Researcher: The site on this target is a chemical mixture. Leu53, Leu61 and Leu69 offer grease, Tyr67 a broad aromatic face, and Lys57, Lys62 and Lys68 put positive charge close by. A binder has to cover the first without stranding the second. The target is the HTH HARE-type domain-containing protein from Mesomycoplasma hyopneumoniae.
Target sequence: MGLKPKKGYKNVKTIISIAIDFLKNRESAHFSDIFLEVQTSLMSKWENQLPNLSTDKILTLKRGELYKLLSIDGNFVPLGDNYWTLRSDLNA
The binder is a 90-residue helical minibinder.
Starting binder sequence: SEEDDKVVSEKFLKLVIPFLEKERKDIKESMKGVMDKDQIEEFEDVFDEIIEMLKKNPKRKYVIQLLEAYEDDEADELIEEIEKSDELEQ

Predicted structure:
């Protein structure tokens, strides 16, 4: 039974939560550094979710998803040259 | 196991595919101006592979896992509906 309880998602690390935690300790970071942190934390989860895709394809898909989340979520600010920072911590 | 290999109903597949197409579009829009044409095309090819897999063999486990991979309220709603249906009867 432990496939994936809906309520357990509230306590599981997400792409957004990892990116926020990564940027909290920094003034800014390049997209590739943020993605490496996300990948390090979530790659085995992604491999389980997408067992029919090779590693390279999973990474391609998840880079796209990270771009979307950084762009759409209200916590992140692009600084140019693909560097990013947290809105709430750095815009003050 | 054989129960874990059940496929989602055609009705749910008809909800999941449009959600995934919306996700593809949103991701492409976010990549615009940041990634080059070849990188966007590579992403599109992987997304096509996912869509084709779901059309051929939409196992319930894979559909839920795929929806979980997108941090999105609409995906969470779809997961809830699929899980509720399986718990009740079908």
């Amino acid at each position: 039974m432990g496939l994936k309880p809906k309520k357990g998602y509230k306590n599981v690390k997400t792409i957004i939560s990892i990116a926020i935690d990564f940027l909290k300790n920094r003034e800014s970071a390049h997209f590739s550094d943020i993605f490496l942190e996300v990948q390090t934390s979530l790659m085995s989860k992604w491999e389980n979710q997408l067992p029919n895709l090779s590693t390279d394809k999973i990474l391609t898909l998840k880079r796209g998803e990270l771009y979307k989340l950084l762009s759409i979520d209200g916590n992140f600010v692009p600084l140019g040259d693909n560097y990013w920072t947290l809105r709430s911590d750095l815009n003050a | 196991s054989e129960e874990d290999d059940k496929v989602v109903s055609e009705k749910f597949l008809k909800l999941v595919i449009p959600f995934l197409e919306k996700e593809r579009k949103d991701i492409k829009e976010s990549m615009k101006g940041v990634m080059d044409k070849d990188q966007i095309e590579e992403f599109e090819d992987v997304f096509d592979e996912i869509i084709e897999m779901l059309k051929k063999n939409p196992k319930r486990k894979y559909v839920i896992q795929l929806l979980e991979a997108y941090e999105d309220d609409e995906a969470d709603e779809l997961i809830e509906e699929i899980e509720k249906s399986d718990e009740l009867e079908q």

Modeller: Structures and binding outcomes alike are predictions computed from modelled complexes of the two chains; nothing here is measured. The starting design is the first reference, and a variant replaces it only when predicted to bind better.

Researcher: Start with E49K. Glu49, on the binder's helix 2, lies against target Leu53 and forms a salt bridge with target Lys57. I'm worried the substitution might wreck binding. Should I be?

Modeller: Yes, binding is predicted to worsen. Lys49 keeps only a slight contact with Lys57 and loses Leu53. The likely reason is charge: two lysines repel where an acid and a lysine attracted.

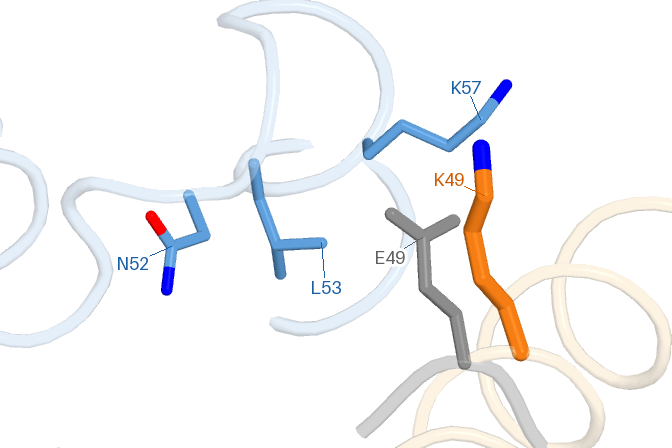
E49K in close-up, old side chain gray, new one orange, and target residues Asn52, Leu53 and Lys57 blue. Throughout, dashed lines are the polar contacts of just the one model drawn; the text counts only contacts that most of the models share.

Researcher: Next, V34I. Val34 sits in the binder's first loop, against target Tyr67. Is the substitution expected to be affinity-enhancing or affinity-reducing?

Modeller: Expected to be neither. Ile34 still covers Tyr67 and also reaches target Asn82. The two side chains are similarly greasy, which probably explains the small effect.

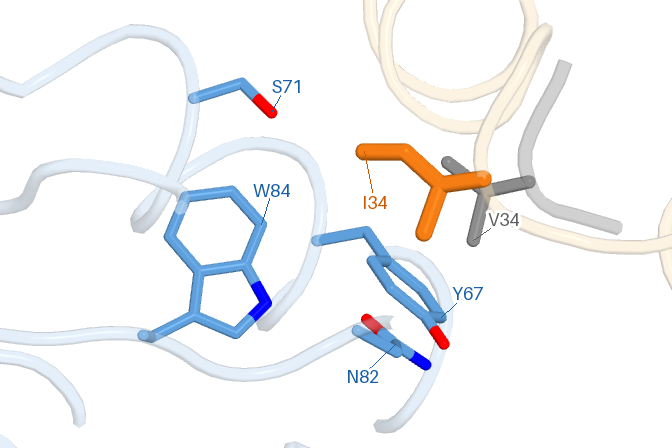
V34I beside target residues Tyr67, Ser71, Asn82 and Trp84.

Researcher: Now a triple, E23Q/M53F/E68A. Glu23, on helix 1, forms a salt bridge with target Lys68; Met53, on helix 2, rests on target Asn52; Glu68, on helix 3, only grazes target Gln49. Does this variant lose affinity for the target?

Modeller: No, it is predicted to gain affinity, and it becomes the reference. Gln23 keeps a hydrogen bond to Lys68, Phe53 still covers Asn52, and the backbone of Ala68 now hydrogen-bonds to Gln49. The three arrive together, so none can be credited alone.

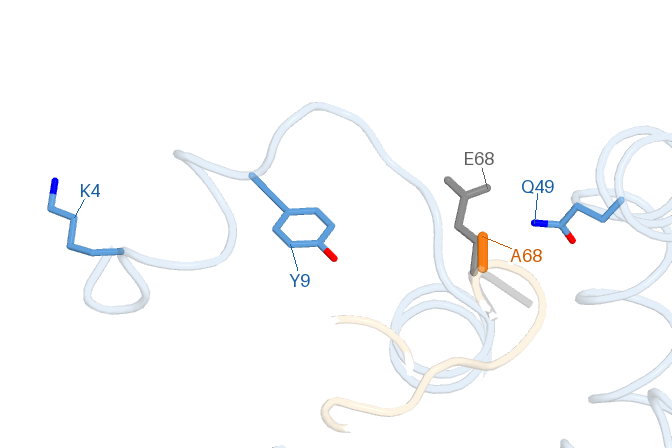
E68A, from the triple variant, with target residues Lys4, Tyr9 and Gln49.

Researcher: On that reference, D26E/I27L/I50G. Asp26 and Ile27 are on helix 1: Asp26 lies along target Lys68, and Ile27 touches Gly64, Glu65 and Lys68. Ile50, on helix 2, fills in against target Leu53 and Leu61. Is the variant a poorer binder than the reference?

Modeller: Yes, a much poorer one by prediction. Glu26 gains a salt bridge with Lys68 and Leu27 keeps all of Ile27's contacts, but Gly50 has no lasting contact with the target. Suspicion falls on the missing greasy side chain at 50, though no variant isolates it.

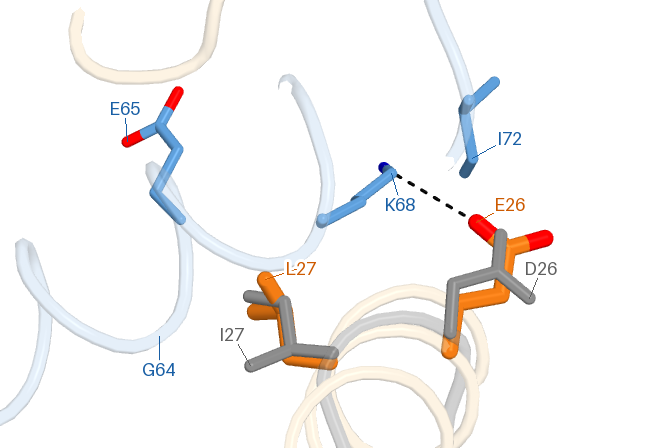
D26E and I27L near target residues Gly64, Glu65, Lys68 and Ile72.

Researcher: Then V34S/F53Y/E71N. Val34 touches target Tyr67 and Asn82, and Phe53 covers Asn52. Glu71, in the loop after helix 3, reaches Thr14, Ile15 and Leu69; its side chain hydrogen-bonds to the backbone of Ile15 and Ile16, and its own backbone to Glu65. I'm worried this might wreck binding. Should I be?

Modeller: To a degree: binding is predicted to worsen. Ser34 keeps Tyr67 and Tyr53 keeps Asn52, but Asn71 holds nothing steadily. The binder also shifts, and Ala69 loses its backbone hydrogen bond to target Lys62. Losing Glu71's network is a plausible cause, but the substitutions are not separated.

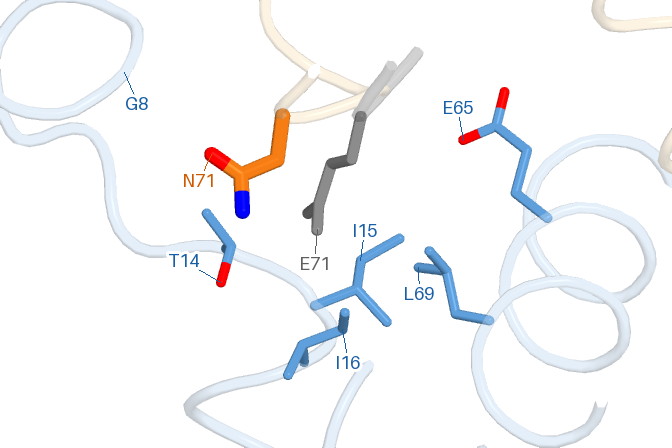
E71N with target residues Gly8, Thr14, Ile15, Ile16, Glu65 and Leu69.

Researcher: Another triple, D26N/Q65N/E71D. Asp26 lies along Lys68, Gln65 on helix 3 lightly meets target Asn48 and Gln49, and Glu71 has the network just described. Is this expected to be affinity-enhancing or affinity-reducing?

Modeller: Expected to be reducing. Asn65 sits more firmly on Gln49, but Asn26 only brushes Lys68 and Asp71 only brushes Ile16. The pose moves again, costing Ala69 its bond to Lys62. Asp71 is one carbon shorter than glutamate, which may be why it falls short, yet the blame stays shared.

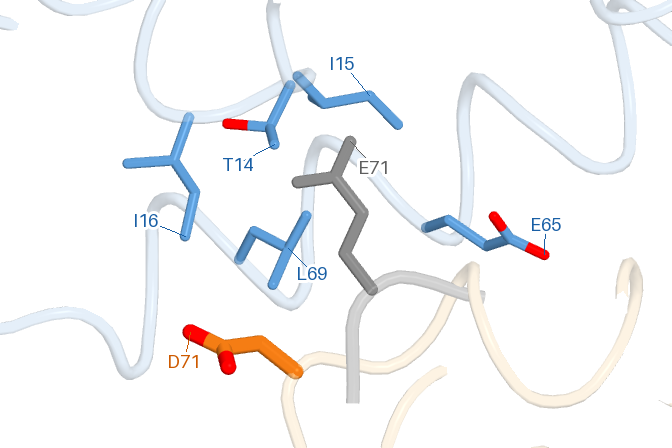
E71D, from the D26N/Q65N/E71D variant, with target residues Thr14, Ile15, Ile16, Glu65 and Leu69.

Researcher: Take Q65N by itself, then, with Gln65 lightly meeting Asn48 and Gln49. Does the variant lose affinity for the target?

Modeller: No, affinity is predicted to be preserved. Asn65 settles on Gln49, while Val46, on helix 2, loses its contact with target Leu61. Both side chains are polar amides, so a small effect is reasonable.

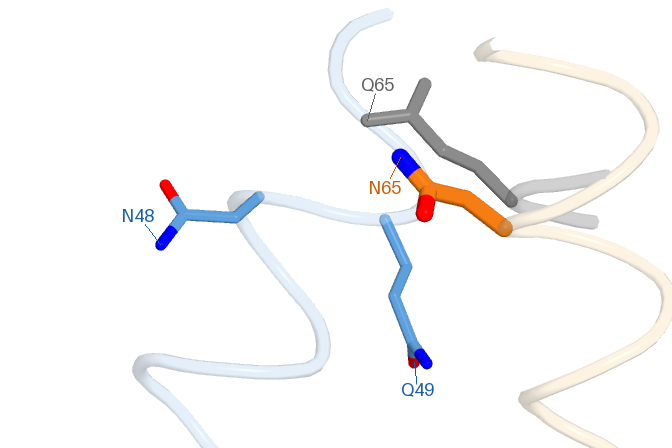
Q65N alongside target residues Asn48 and Gln49.

Researcher: S30Q/L66D/E71M next. Ser30, on helix 1, touches target Tyr67 and Lys68; Leu66, on helix 3, is lightly against Gln49 and Leu50; Glu71 still anchors the loop. Is the variant a poorer binder than the reference?

Modeller: Yes, far poorer by prediction. The model gives no trustworthy placement for this complex, so new contacts can't be read and the loss can't be assigned to any one substitution.

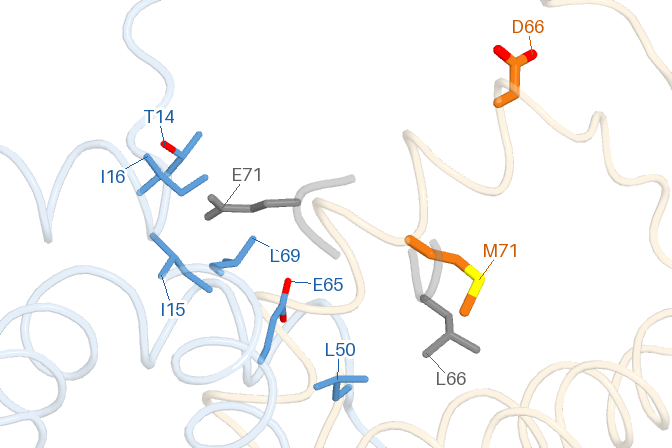
L66D and E71M, laid onto the earlier design's pose, near target residues Thr14, Ile15, Ile16, Leu50, Glu65 and Leu69.

Researcher: And D26K/V46S/Y62L? Asp26 lies along Lys68; Val46 is set among target Lys57, Thr60 and Leu61; Tyr62, on helix 3, lightly meets target Pro51. I'm worried this one might wreck binding. Should I be?

Modeller: Yes, binding is predicted to worsen greatly. Again the complex has no dependable pose, so the contacts explain nothing. Lys26 would bring positive charge towards Lys68, a possible handicap, but the three changes can't be untangled.

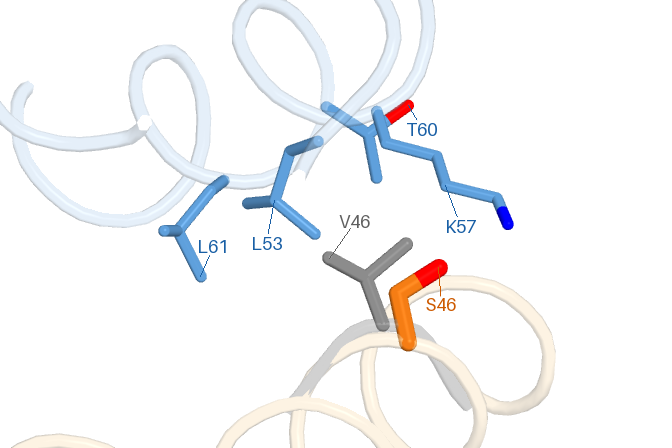
V46S, laid onto the earlier design's pose, with target residues Leu53, Lys57, Thr60 and Leu61.

Researcher: A single substitution, Y70F. Tyr70, in the loop after helix 3, has only a light contact with target Glu65. Is it expected to be affinity-enhancing or affinity-reducing?

Modeller: Expected to be enhancing, so Y70F joins the reference. Phe70 lightly touches Leu61 as well as Glu65. Nearby, Ala69 gains target Leu50, while Val46 loses Leu61. Without its hydroxyl the ring is less polar, which may suit Leu61, though such light contacts leave the gain only partly explained.

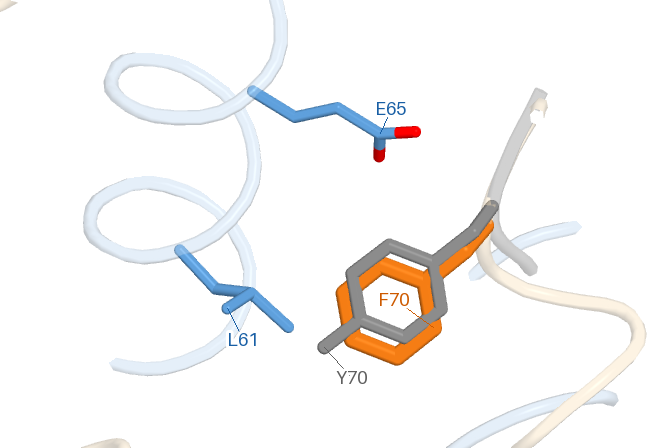
Y70F with target residues Leu61 and Glu65.

Researcher: On the new reference, D26G/Q65N/E71D. Asp26 still lies along Lys68 and Gln65 now sits on Gln49. Glu71 touches Thr14, Ile15 and Leu69, with its side chain bonded to the backbone of Ile15 and its backbone to Glu65. Does the variant lose affinity for the target?

Modeller: Yes, a loss is predicted. Asn65 holds Gln49, but Gly26 hardly meets Lys68, and Asp71 retains only the backbone bond to Glu65. Lost side-chain contact at 26 and 71 fits the result, without saying which matters more.

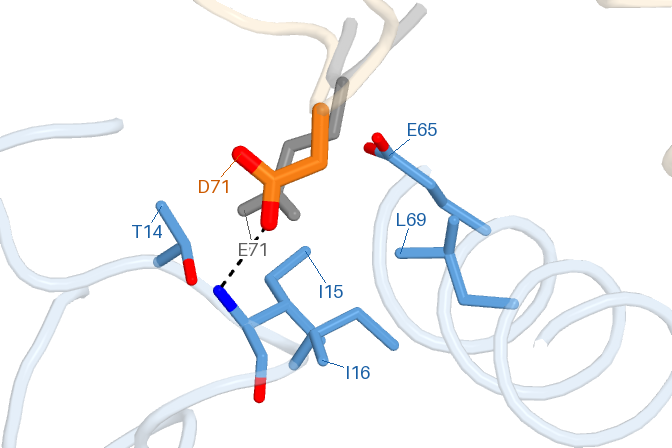
E71D, from the D26G/Q65N/E71D variant, with target residues Thr14, Ile15, Ile16, Glu65 and Leu69.

Researcher: So test E71D alone, against that same Glu71 network. Is the variant a poorer binder than the reference?

Modeller: Yes, poorer by prediction. Asp71 keeps Thr14, Leu69 and the backbone bond to Glu65, but loses Ile15 entirely, including the hydrogen bond. The charge is unchanged, so the shorter side chain is the likely culprit.

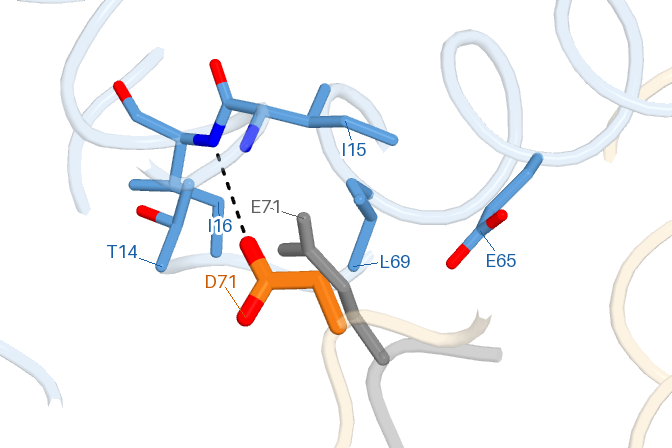
E71D as a single substitution, with target residues Thr14, Ile15, Ile16, Glu65 and Leu69.

Researcher: A69S. Ala69, at the end of helix 3, touches Gln49 and Leu50, and its backbone hydrogen-bonds to Lys62. I'm worried the extra hydroxyl might wreck binding. Should I be?

Modeller: No, it is predicted to leave binding about where it was. Ser69 keeps every contact and adds a side-chain hydrogen bond to Lys62. Elsewhere Tyr62 gains Pro51 and Phe43, on helix 2, loses Leu61, so gains and losses may roughly cancel.

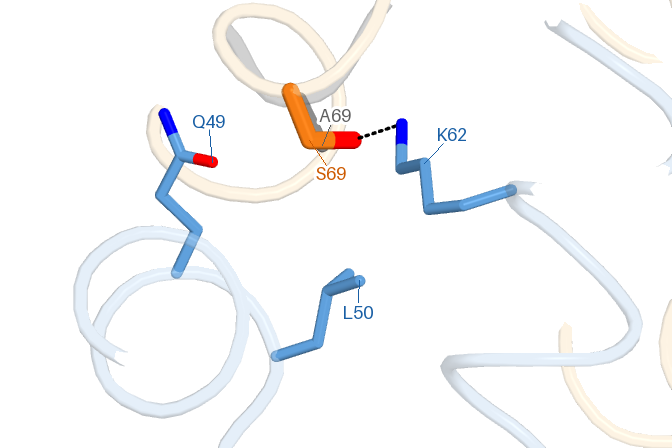
A69S with target residues Gln49, Leu50 and Lys62.

Researcher: A68E restores the starting residue at 68, where Ala68 offers a backbone hydrogen bond to Gln49. Is that expected to be affinity-enhancing or affinity-reducing?

Modeller: Expected to be neither. Glu68 makes the same backbone bond, which probably matters more here than the side chain. It also suggests that alanine at 68 contributes little to the current reference.

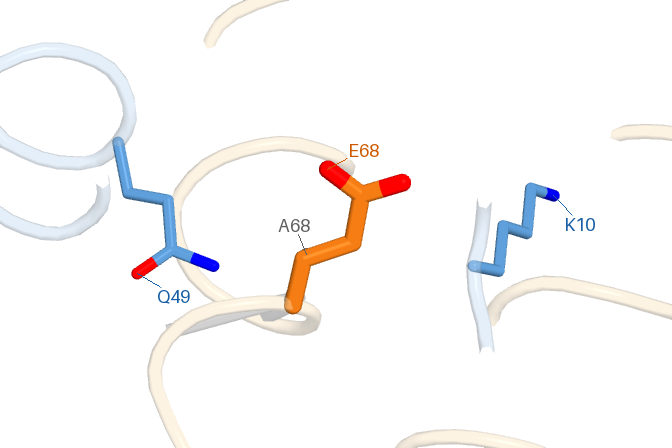
A68E near target residues Lys10 and Gln49.

Researcher: V46E puts an acid on helix 2, where Val46 touches Lys57 and Thr60. Does the variant lose affinity for the target?

Modeller: Yes, a large loss is predicted. Glu46 still touches Lys57 and Thr60, but neighbouring Glu42 loses its hydrogen bond to Thr60. Placing a charge where a greasy side chain sat is a likely cost, though the contacts alone don't account for its size.

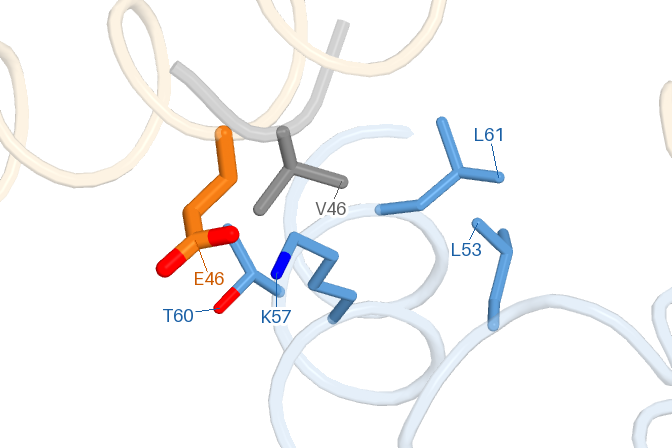
V46E with target residues Leu53, Lys57, Thr60 and Leu61.

Researcher: F53E/A68E/E71D, then. Phe53 covers Asn52, Ala68 has its backbone bond to Gln49, and Glu71 its full network. Is the variant a poorer binder than the reference?

Modeller: Yes, much poorer by prediction. Glu53, Glu68 and Asp71 each keep only a faint contact, with Asn52, Gln49 and Thr14 respectively. A68E alone is neutral and E71D alone costs less, so F53E, or the combination, probably adds to the damage.

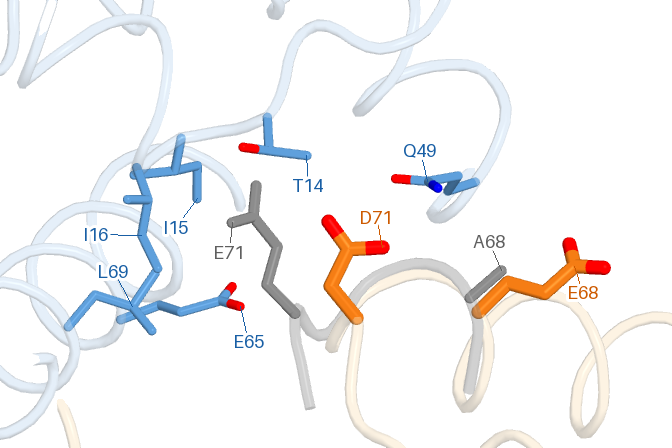
A68E and E71D with target residues Thr14, Ile15, Ile16, Gln49, Glu65 and Leu69.

Researcher: Last, E71Y, which swaps Glu71's acid for a large aromatic ring. I'm worried it might wreck binding. Should I be?

Modeller: Somewhat, since binding is predicted to worsen. Tyr71 touches Thr14, Ile16 and Leu69 and keeps the backbone bond to Glu65, but the side-chain hydrogen bond to Ile15's backbone is gone. Size evidently doesn't replace the acid.

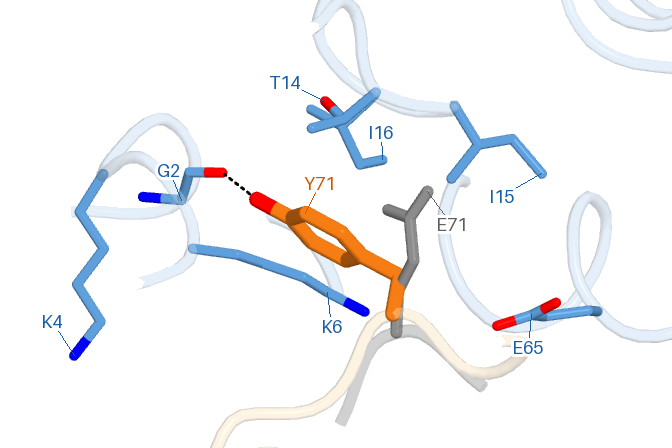
E71Y with target residues Gly2, Lys4, Lys6, Thr14, Ile15, Ile16 and Glu65.

Researcher: Which design stands at the end?

Modeller: The one carrying E23Q/M53F/E68A/Y70F, predicted to bind far better than the starting design.
Final binder sequence: SEEDDKVVSEKFLKLVIPFLEKQRKDIKESMKGVMDKDQIEEFEDVFDEIIEFLKKNPKRKYVIQLLAAFEDDEADELIEEIEKSDELEQ

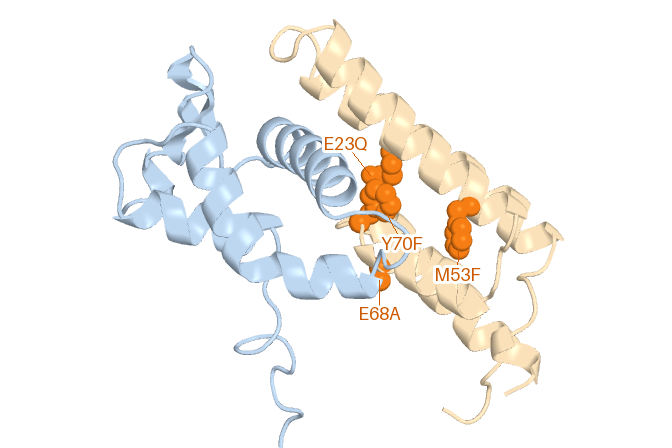
The whole final complex, target pale blue and binder pale orange, with the side chains that differ from the start as orange spheres.

Researcher: What does this target want from a binder, then?

Modeller: The predictions favor a long acid at 71, able to reach the backbone of Ile15. Aspartate and tyrosine each fall short alone, and asparagine and methionine appear only in losing combinations. They also favor an acid at 49 to pair with Lys57; lysine there is costly. On helix 2, position 46 wants a small greasy side chain and not a charge. Ile50 probably needs its bulk against Leu53 and Leu61, but glycine was tried only in company. Phe43 and Phe47 also cover Leu61, though neither is tested.

Researcher: And the rest?

Modeller: Phenylalanine is favored over tyrosine at 70. Glutamine at 23 and phenylalanine at 53 come in with a winning triple, so their separate worth is unknown, though an acid at 53 looks risky. Asp26 lies along Lys68, and its replacements appear only in losing combinations, so keeping it is cautious, not proven. There is freedom at 34 for valine or isoleucine, at 65 for glutamine or asparagine, at 69 for alanine or serine, and at 68 for alanine or glutamate. What to avoid is positive charge facing Lys57, charge in the greasy stretch of helix 2, and anything at 71 that gives up the Ile15 bond.